Designing a minibinder against altered inheritance of mitochondria protein 19

The target is altered inheritance of mitochondria protein 19 from Mucorales; the chain used here may be one domain of it. The binder is a minibinder of 87 residues. Both the structures and the binding outcomes described below are computed predictions, and no assay has tested any of them.

Target sequence: MTDNLFERIDKQSESPYPVWALSAFNLATVPASFRNAPGLPHPIVSIAFSAIFAGAGYVVNTGDSDNGSGIATAWGLSWAFLHAKKAILSRKPLPLALLGAVTVNTYIYGKKTLKVNGYL

The site on the target is mostly helical. One stretch runs from Ile44 through Ala48, Ile52 and Gly55 to Thr62, and a second runs from Asp66 through Ile71 and Trp75 to Leu82. Most of this surface is nonpolar, with small residues (Ala48, Ala51, Gly55, Ala74) between larger ones (Phe49, Tyr58, Trp75, Phe81). Its polar end holds Asp64, Asp66 and Asn67.

Starting binder sequence: MIAVLLKALAAFLELLILYPNGPDHHQIEEIRKAIVEMIVNAENDEELVIAVPALISYIAFLRRMEKIEKEEEEEEEEEEEEEEEDN

Predicted complex (target, then binder):
């Protein structure tokens, strides 16, 4: 039986667009972070992660989705470790949406990373 | 945490610049030393959480370089075989 949801997720992990969207979202939150909006990372941190996710997307875009997915997964996990509690406790929609986007993105590329390394 | 993050970003950007062309060994060793220093000198969990994905990015770069070298060897073998058939 074909599993269309998991096939669509696998196809997305070969595309740079999910991680590039995350990069853009991170960058878009920078003005709110400068205004001290609760639950968001420091503006410099958001800019740095935006650049990192853009770079991970670049790696995926060159056709090297195996390595790009690992990069995206690793940095997504680091973002979550550093900021998930802050976002959750803020109870504000913007930080929660960013956390959700990071979580979904990390799941998509993390599934690919686990498959490449033989765990799935 | 911000200082370590900026160092990790710099290392990552250097890897990206070198990604299509392959580095000389000196550049690779400098990047490796910077990443290892971040791990060894990490003072708290936040610095380590940043240093680890930088290392993972470096390892991904090494895997790509190995793949490129293998593909170049295969292309050279194919070219040699074609030349022999033409001659």
């Amino acid at each position: 039986m074909t599993d269309n949801l998991f096939e669509r997720i696998d196809k997305q992990s070969e595309s740079p667009y999910p991680v590039w969207a995350l990069s853009a979202f991170n960058l878009a939150t920078v003005p709110a972070s400068f205004r001290n909006a609760p639950g968001l990372p420091h503006p410099i941190v958001s800019i740095a992660f935006s650049a990192i996710f853009a770079g991970a997307g670049y790696v995926v875009n060159t056709g090297d989705s195996d390595n790009g997915s690992g990069i995206a997964t690793a940095w997504g996990l680091s973002w979550a470790f550093l900021h998930a509690k802050k976002a959750i406790l803020s109870r504000k929609p913007l930080p929660l949406a960013l956390l959700g986007a990071v979580t979904v993105n990390t799941y998509i590329y993390g599934k690919k990373t686990l498959k490449v390394n033989g765990y799935l | 945490m911000i200082a370590v993050l900026l160092k990790a970003l710099a290392a990552f950007l250097e890897l990206l610049i070198l990604y299509p062309n392959g580095p000389d060994h000196h550049q690779i060793e400098e990047i490796r030393k910077a990443i290892v220093e971040m791990i060894v000198n990490a003072e708290n969990d936040e610095e380590l959480v940043i240093a680890v994905p930088a290392l993972i990015s470096y390892i991904a770069f090494l895997r790509r370089m190995e793949k490129i070298e293998k593909e170049e060897e295969e292309e050279e073998e194919e070219e040699e075989e074609e030349e022999e058939e033409d001659n």

The binder meets this surface with its first and third helices. On helix 1, Leu5, Leu9, Phe12, Leu16 and Tyr19 face the target. On helix 3, Val49, Ile50, Pro53, Ile56, Ser57 and Ala60 do so. Each candidate below is compared with the parent sequence, meaning the best design so far.

The first candidate carries A60N/R64A, both on helix 3. Our calculations indicate that A60N/R64A favors complex formation with the target, so both substitutions carry forward. In the starting design, binder Ala60 lies against target Asn67 and Ile71, and its backbone hydrogen-bonds to Asn67. Asn60 keeps the packing but loses that hydrogen bond. Binder Arg64 makes only slight contact with target Thr62, Asp64 and Asn67, whereas Ala64 sits firmly against Asn67. Nearby, binder Phe61 gains contact with target Val59 and Ile71, and Tyr19 exchanges a hydrogen bond to Asp64 for one to Thr62. Perhaps the smaller Ala64 leaves its neighbors more room to settle.

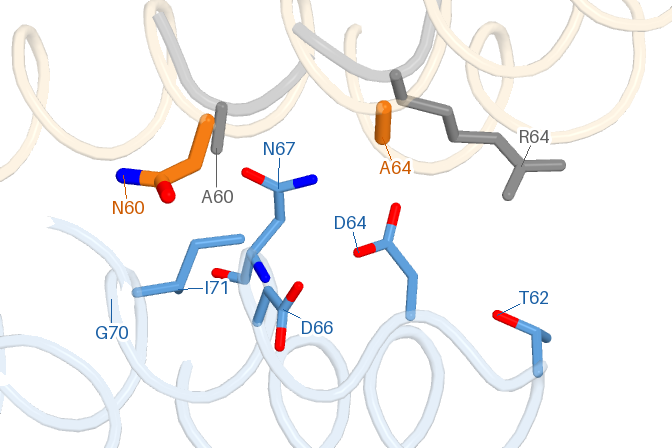
Close-up of A60N/R64A, with the old side chains in gray, the new ones in orange and target residues including Asp64, Asn67 and Ile71 in blue. Each close-up shows one of several predicted models, with close polar atoms joined by dashes; the text goes by what most predictions agree on, which may be fewer bonds.

The next candidate tests Y19R/F61L/K67R. Of the two, the parent sequence and the Y19R/F61L/K67R variant, the better predicted binder of the target is the parent sequence. There, binder Tyr19 rests on target Tyr58, Val59 and Thr62 and hydrogen-bonds to Thr62; Arg19 keeps only the hydrogen bond. Leu61 still reaches Ile71 but loses Val59. Lys67 forms salt bridges, pairings of opposite charges, with target Asp64 and Asp66, while Arg67 pairs with Asp64 alone. The likeliest cost is lost nonpolar and aromatic contact, though the three substitutions cannot be separated here.

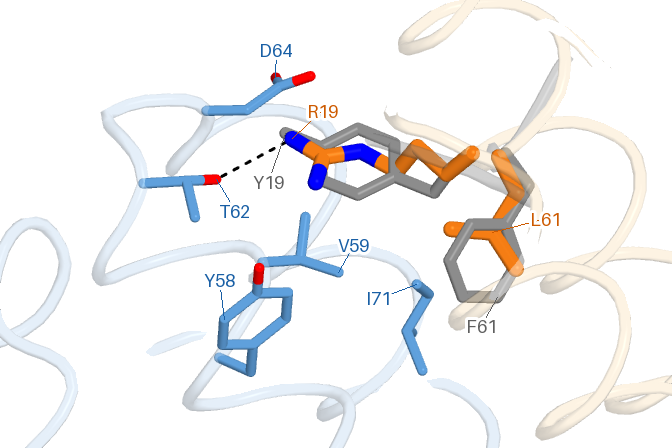
Close-up of Y19R/F61L, with target residues Tyr58, Val59, Thr62, Asp64 and Ile71.

A third candidate combines A8L/R63E/A64R. Binding is evaluated computationally for A8L/R63E/A64R, which is predicted to hurt binding badly. In the parent sequence, binder Ala8 lies against target Trp75, Arg63 lightly meets Asn67 and Asn117, and Ala64 rests on Asn67. The variant yields no reliable docked arrangement, so there are no new contacts to compare. One possibility is that Leu8 is too bulky for the space beside Trp75. Arg64 was already present in the starting design, which did dock, so it is unlikely to be the whole explanation.

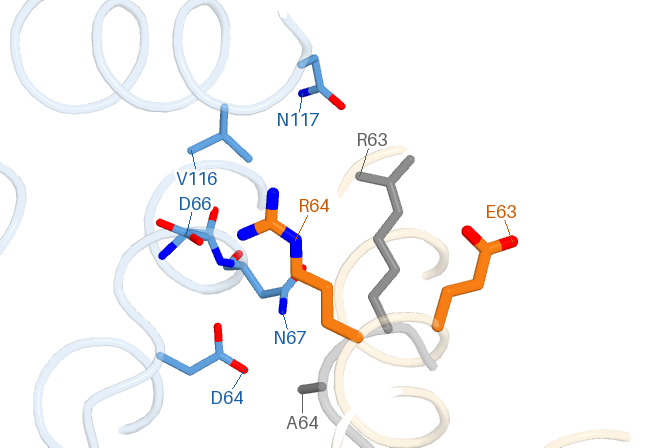
Close-up of R63E/A64R laid onto the earlier design's pose, with target residues Asp64, Asp66, Asn67, Val116 and Asn117.

Attention moves to helix 1 with L5I/L9F, joined by R63M on helix 3. Our calculations indicate that L5I/L9F/R63M disfavors complex formation with the target. Binder Leu5 packs well against target Val45, Ala48 and Phe49; Ile5 touches these and Trp75 only lightly. Leu9 covers Ala48 and Ile52, while Phe9 shifts to Ala48 and Ala51. Met63 keeps a faint contact with Asn67 and loses the one with Asn117. New contacts from binder Met1 to Leu82 and from Ile2 to Ile44 do not compensate. A plausible reading is that the changed side-chain shapes fit this surface less well than the two leucines.

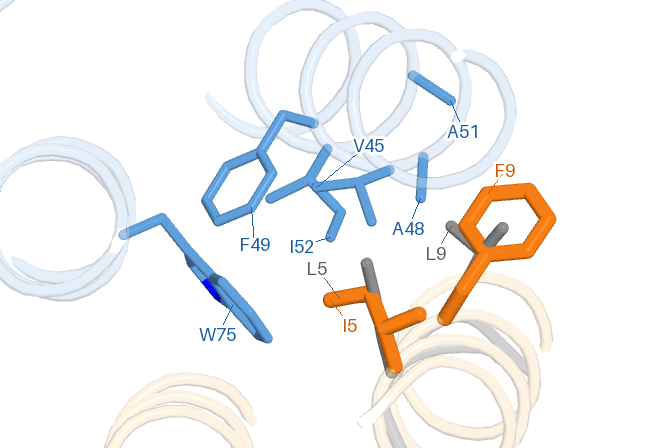
Close-up of L5I/L9F, with target residues Val45, Ala48, Phe49, Ala51, Ile52 and Trp75.

The following candidate holds F12L/I56R/F61Q. Of the two, the parent sequence and the F12L/I56R/F61Q variant, the better predicted binder is the parent sequence, by a wide margin. In the parent, binder Phe12 lies against target Ile52, Gly55 and Ile71, Ile56 against Ala74, and Phe61 against Val59 and Ile71. The variant has no dependable pose, so its contacts cannot show what failed. Placing charged Arg56 and polar Gln61 where nonpolar side chains met a nonpolar surface is a reasonable suspect, but no single substitution can be blamed.

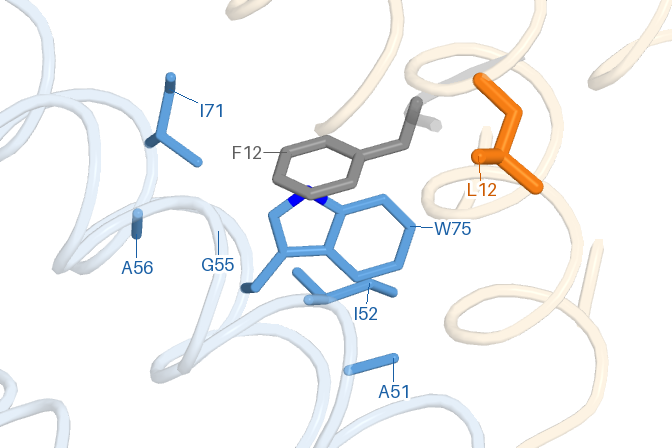
Close-up of F12L laid onto the earlier design's pose, with target residues Ala51, Ile52, Gly55, Ala56, Ile71 and Trp75.

Next comes P53A/K67R, two changes on helix 3. Binding is evaluated computationally for P53A/K67R, which is predicted neither to help nor to hurt binding, and the parent sequence stays unchanged. Ala53 retains the contacts of Pro53 with target Ala74 and Trp75. Arg67 keeps the salt bridge to Asp64 and adds a hydrogen bond to the backbone of target Gly63, but gives up Asp66. Elsewhere, binder Met1 gains Leu82 and Asp45 gains Phe81, while Val49 loses its backbone hydrogen bond to Ser78 and its packing on Leu82. Since lysine and arginine are both positively charged, either can plausibly serve beside Asp64.

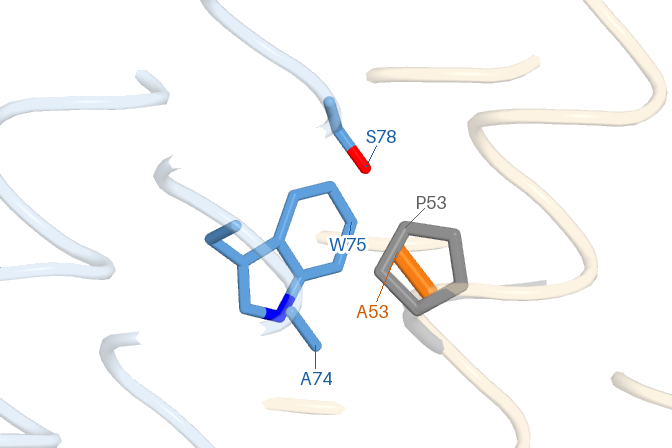
Close-up of P53A, with target residues Ala74, Trp75 and Ser78.

Helix 1 is then altered at three places, L9Y/L16F/Y19L. Our calculations indicate that L9Y/L16F/Y19L strongly disfavors complex formation with the target. Tyr9 touches target Ala48 and Ala51 rather than Ala48 and Ile52. Phe16 preserves Leu16's contacts with Gly55 and Tyr58. The clearest loss is at position 19: Leu19 only grazes Val59, without Tyr19's packing on Tyr58 and Thr62 or its hydrogen bond to Thr62. Leucine has neither an aromatic ring nor a polar group, which may account for part of the drop; the shares of the other two remain unknown.

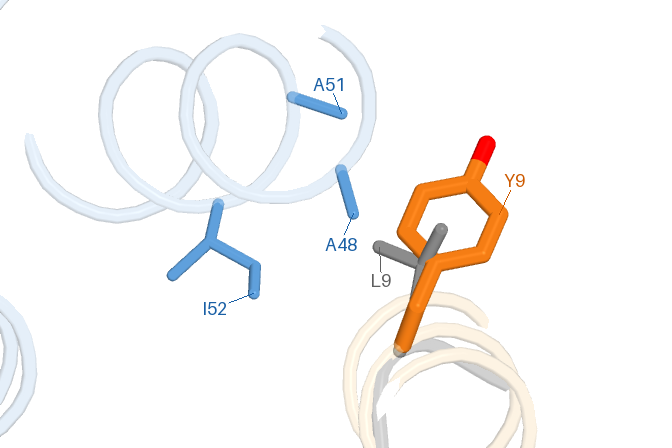
Close-up of L9Y, with target residues Ala48, Ala51 and Ile52.

Another candidate brings together L5F/I50F/F61L. Of the two, the parent sequence and the L5F/I50F/F61L variant, the parent sequence is predicted to be much the better binder. Its Leu5 covers target Val45, Ala48 and Phe49, its Ile50 sits on Trp75 and Leu82, and its Phe61 meets Val59 and Ile71. The variant does not settle into a trustworthy complex, so the cause stays open. The larger rings at positions 5 and 50 may crowd a surface already rich in bulky residues.

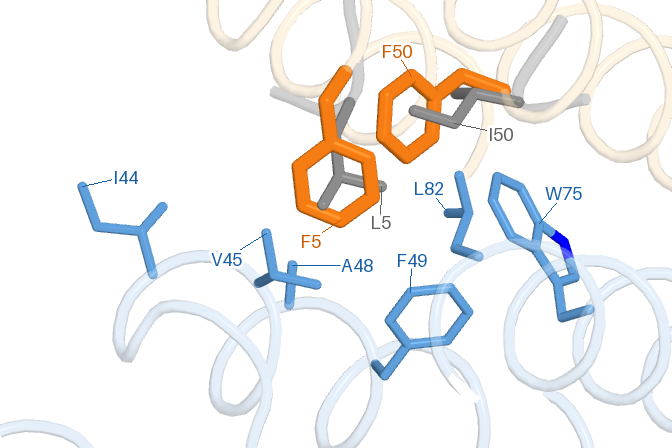
Close-up of L5F/I50F, with target residues Ile44, Val45, Ala48, Phe49, Trp75 and Leu82.

On helix 3, the next set is N60F/A64R/M65Q. Binding is evaluated computationally for N60F/A64R/M65Q, which is predicted to hurt binding. Binder Asn60 rests on target Asn67 and Ile71; Phe60 meets Asn67 and Gly70 instead. Arg64 gains a salt bridge with Asp64, and position 65 has no steady target contact before or after. Tyr19 loses its packing on Tyr58 and trades its Thr62 hydrogen bond for one to Asp64, and Leu16 also loses Tyr58. The new charge pair apparently does not repay the disturbed packing elsewhere.

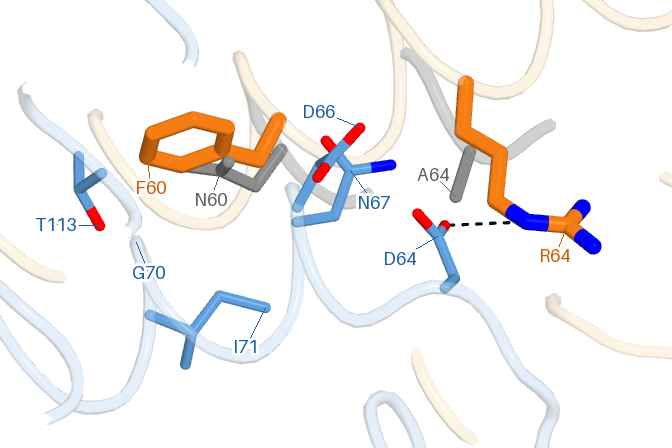
Close-up of N60F/A64R, with target residues Asp64, Asp66, Asn67, Gly70, Ile71 and Thr113.

The candidate F12H/P20I/K67R follows. Our calculations indicate that F12H/P20I/K67R favors complex formation with the target, and all three substitutions enter the parent sequence. His12 gives up Phe12's contacts with target Gly55 and Ile71, but keeps Ile52 and adds a hydrogen bond to that residue's backbone. Ile20 rests on Tyr58, which Pro20 hardly reached. Arg67 holds Asp64 by packing and a salt bridge, without Asp66. The new polar contact and the added nonpolar one offer a plausible explanation, but their shares are not isolated.

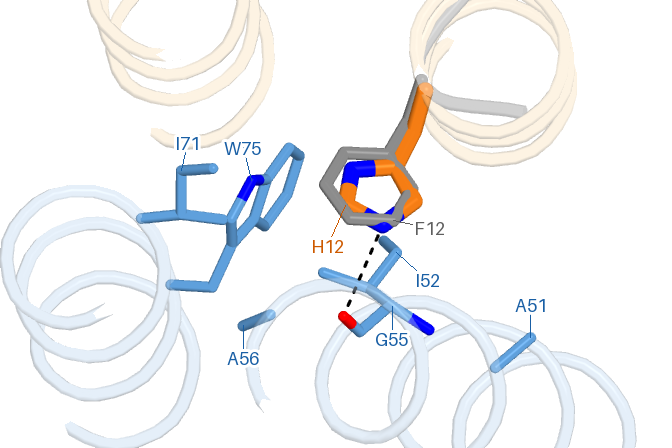
Close-up of F12H, with target residues Ala51, Ile52, Gly55, Ala56, Ile71 and Trp75.

Building on that parent, the next candidate carries P53A/A54I/E76A. Of the two, the parent sequence and the P53A/A54I/E76A variant, the better predicted binder is the variant, which becomes the new parent. Ala53 keeps target Trp75 but loses Ala74. Ile54 packs against Trp75, where Ala54 made only slight contact. Position 76 has no steady target contact either way. Binder Leu5 also gains Trp75 and Asp45 gains Phe81, while Val49 loses its backbone hydrogen bond to Ser78 and its contact with Leu82. The larger nonpolar side chain at position 54 probably contributes by covering more of Trp75.

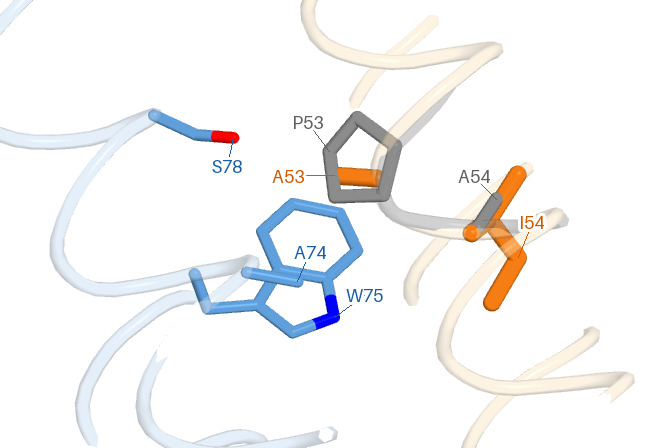
Close-up of P53A/A54I, with target residues Ala74, Trp75 and Ser78.

Then comes L5I/A64W/R67Y. Binding is evaluated computationally for L5I/A64W/R67Y, which is predicted to hurt binding severely. Ile5 keeps target Ala48 and Trp75 but loses Val45 and Phe49. Trp64 only brushes Asp64 and Asn67, though Ala64 rested squarely on Asn67. Tyr67 has no steady contact, so the salt bridge to Asp64 disappears. Binder Leu9 also loses Ile52, and Leu16 loses Gly55. An uncharged tyrosine cannot replace arginine's charge pairing, which is one likely cost among several.

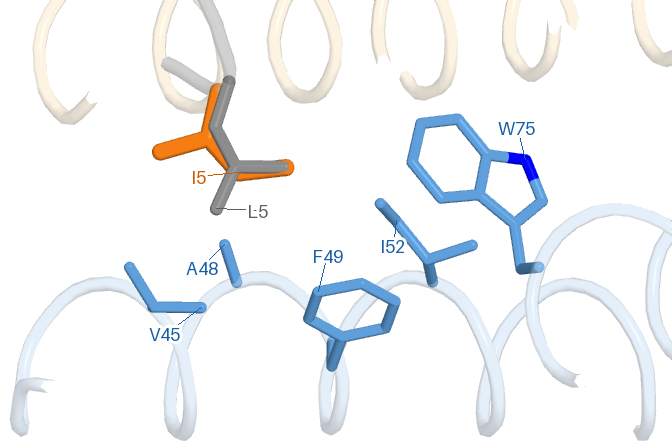
Close-up of L5I, with target residues Val45, Ala48, Phe49, Ile52 and Trp75.

A milder pair is R63K/E80G. Our calculations indicate that R63K/E80G is neutral toward complex formation with the target, and the parent sequence is kept. Arg63 lightly meets target Asn67 and Asn117; Lys63 retains only the faint contact with Asn67. Position 80 has no steady target contact in either design. The small effect fits a swap between two positively charged residues at the edge of the interface.

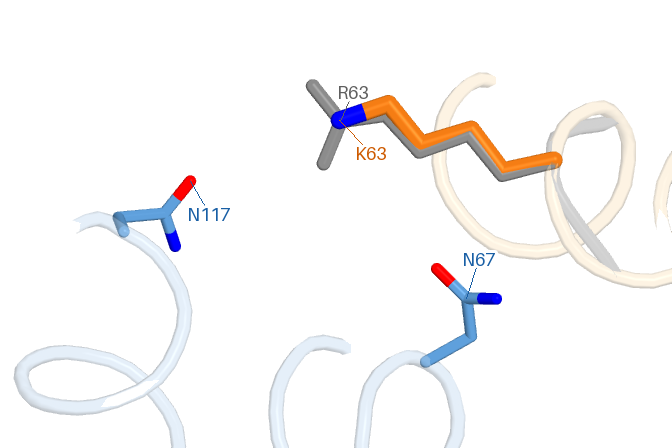
Close-up of R63K, with target residues Asn67 and Asn117.

Position 19 returns in Y19V/E82A. Of the two, the parent sequence and the Y19V/E82A variant, the better predicted binder is the parent sequence. Val19 makes slight contact with target Tyr58 and loses Val59, Thr62 and the Thr62 hydrogen bond. Binder residue 82 has no steady target contact before or after, so position 19 is the more likely source of the loss. Binder Leu9 also loses Ile52 and Ala64 loses Asn67, while His12 gains Gly55 and Arg63 gains Asn67. Valine is smaller than tyrosine and lacks its polar group, consistent with the weaker predicted binding.

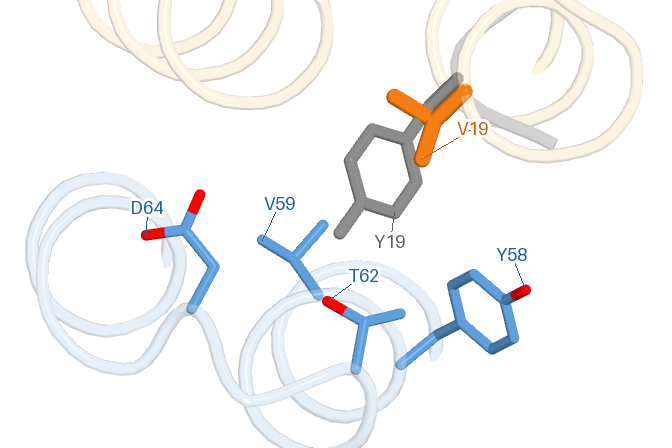
Close-up of Y19V, with target residues Tyr58, Val59, Thr62 and Asp64.

The next candidate joins L16F/N60Y/A64G. Binding is evaluated computationally for L16F/N60Y/A64G, which is predicted to hurt binding greatly. Phe16 keeps target Gly55 and Tyr58, and Tyr60 keeps Asn67, Gly70 and Ile71. Gly64 has only slight contact with Asp64 and Asn67, less than Ala64 had with Asn67. Tyr19 gains a hydrogen bond to Asp64 but loses its packing on Thr62. These modest shifts do not explain so large a drop.

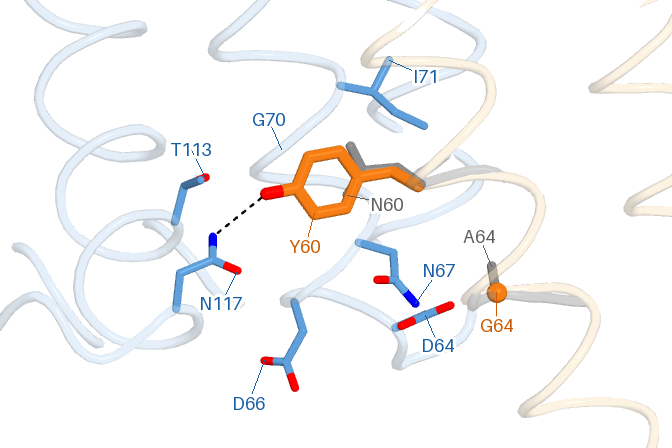
Close-up of N60Y/A64G, with target residues Asp64, Asp66, Asn67, Gly70, Ile71, Thr113 and Asn117.

One more candidate changes helix 3 through I50V/F61H/A64E. Our calculations indicate that I50V/F61H/A64E strongly disfavors complex formation with the target. In the parent sequence, Ile50 lies on target Trp75 and Leu82, Phe61 on Val59 and Ile71, and Ala64 on Asn67. No dependable pose emerges for the variant, so its contacts cannot assign the fault. Glu64 would bring negative charge near target Asp64, a plausible source of repulsion, but the other two changes may matter as well.

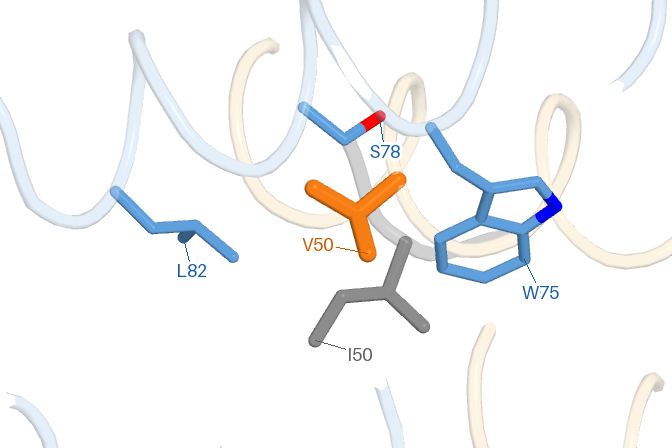
Close-up of I50V laid onto the earlier design's pose, with target residues Trp75, Ser78 and Leu82.

The overall best is therefore the parent that gained P53A/A54I/E76A. Together with A60N/R64A and F12H/P20I/K67R, it differs from the starting design at eight positions and is predicted to bind far better.

Final binder sequence: MIAVLLKALAAHLELLILYINGPDHHQIEEIRKAIVEMIVNAENDEELVIAVAILISYINFLRAMERIEKEEEEEAEEEEEEEEEDN

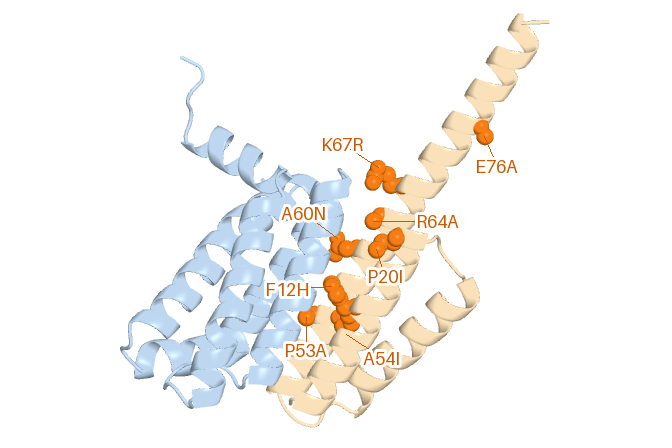
The whole final complex, with the target in pale blue, the binder in pale orange and the side chains that differ from the start as orange spheres.

What this target wants, according to the predictions, is a closely fitted nonpolar face with a few polar contacts at chosen points. On helix 1, they favor leucine at positions 5, 9 and 16, facing target residues from Val45 to Tyr58. The isoleucine or aromatic replacements tried there all appear in weaker candidates, though always alongside other changes. Tyr19 has the firmest support: arginine, leucine and valine each accompany a loss, and valine's only partner change lies away from the interface. Histidine is favored at position 12 and isoleucine at position 20, as part of one successful combination.

On helix 3, the predictions favor nonpolar Ile50, Ile54 and Phe61, with Ala53 beside Trp75. Every replacement of Phe61 appears in a losing set, so keeping it is prudent, if not proven essential. Asn60 and small Ala64 suit the area around Asn67; larger, charged or glycine replacements at position 64 fare worse in combination. Position 67 calls for a positive charge facing Asp64, and lysine or arginine can supply it. Position 63 tolerates lysine in place of arginine.

The predictions advise against trading the nonpolar core for polar or charged groups, adding bulk beside Trp75 without checking the fit, or placing negative charge near Asp64 and Asp66. They also caution that a new salt bridge, or an unchanged list of contacts, does not guarantee a better binder.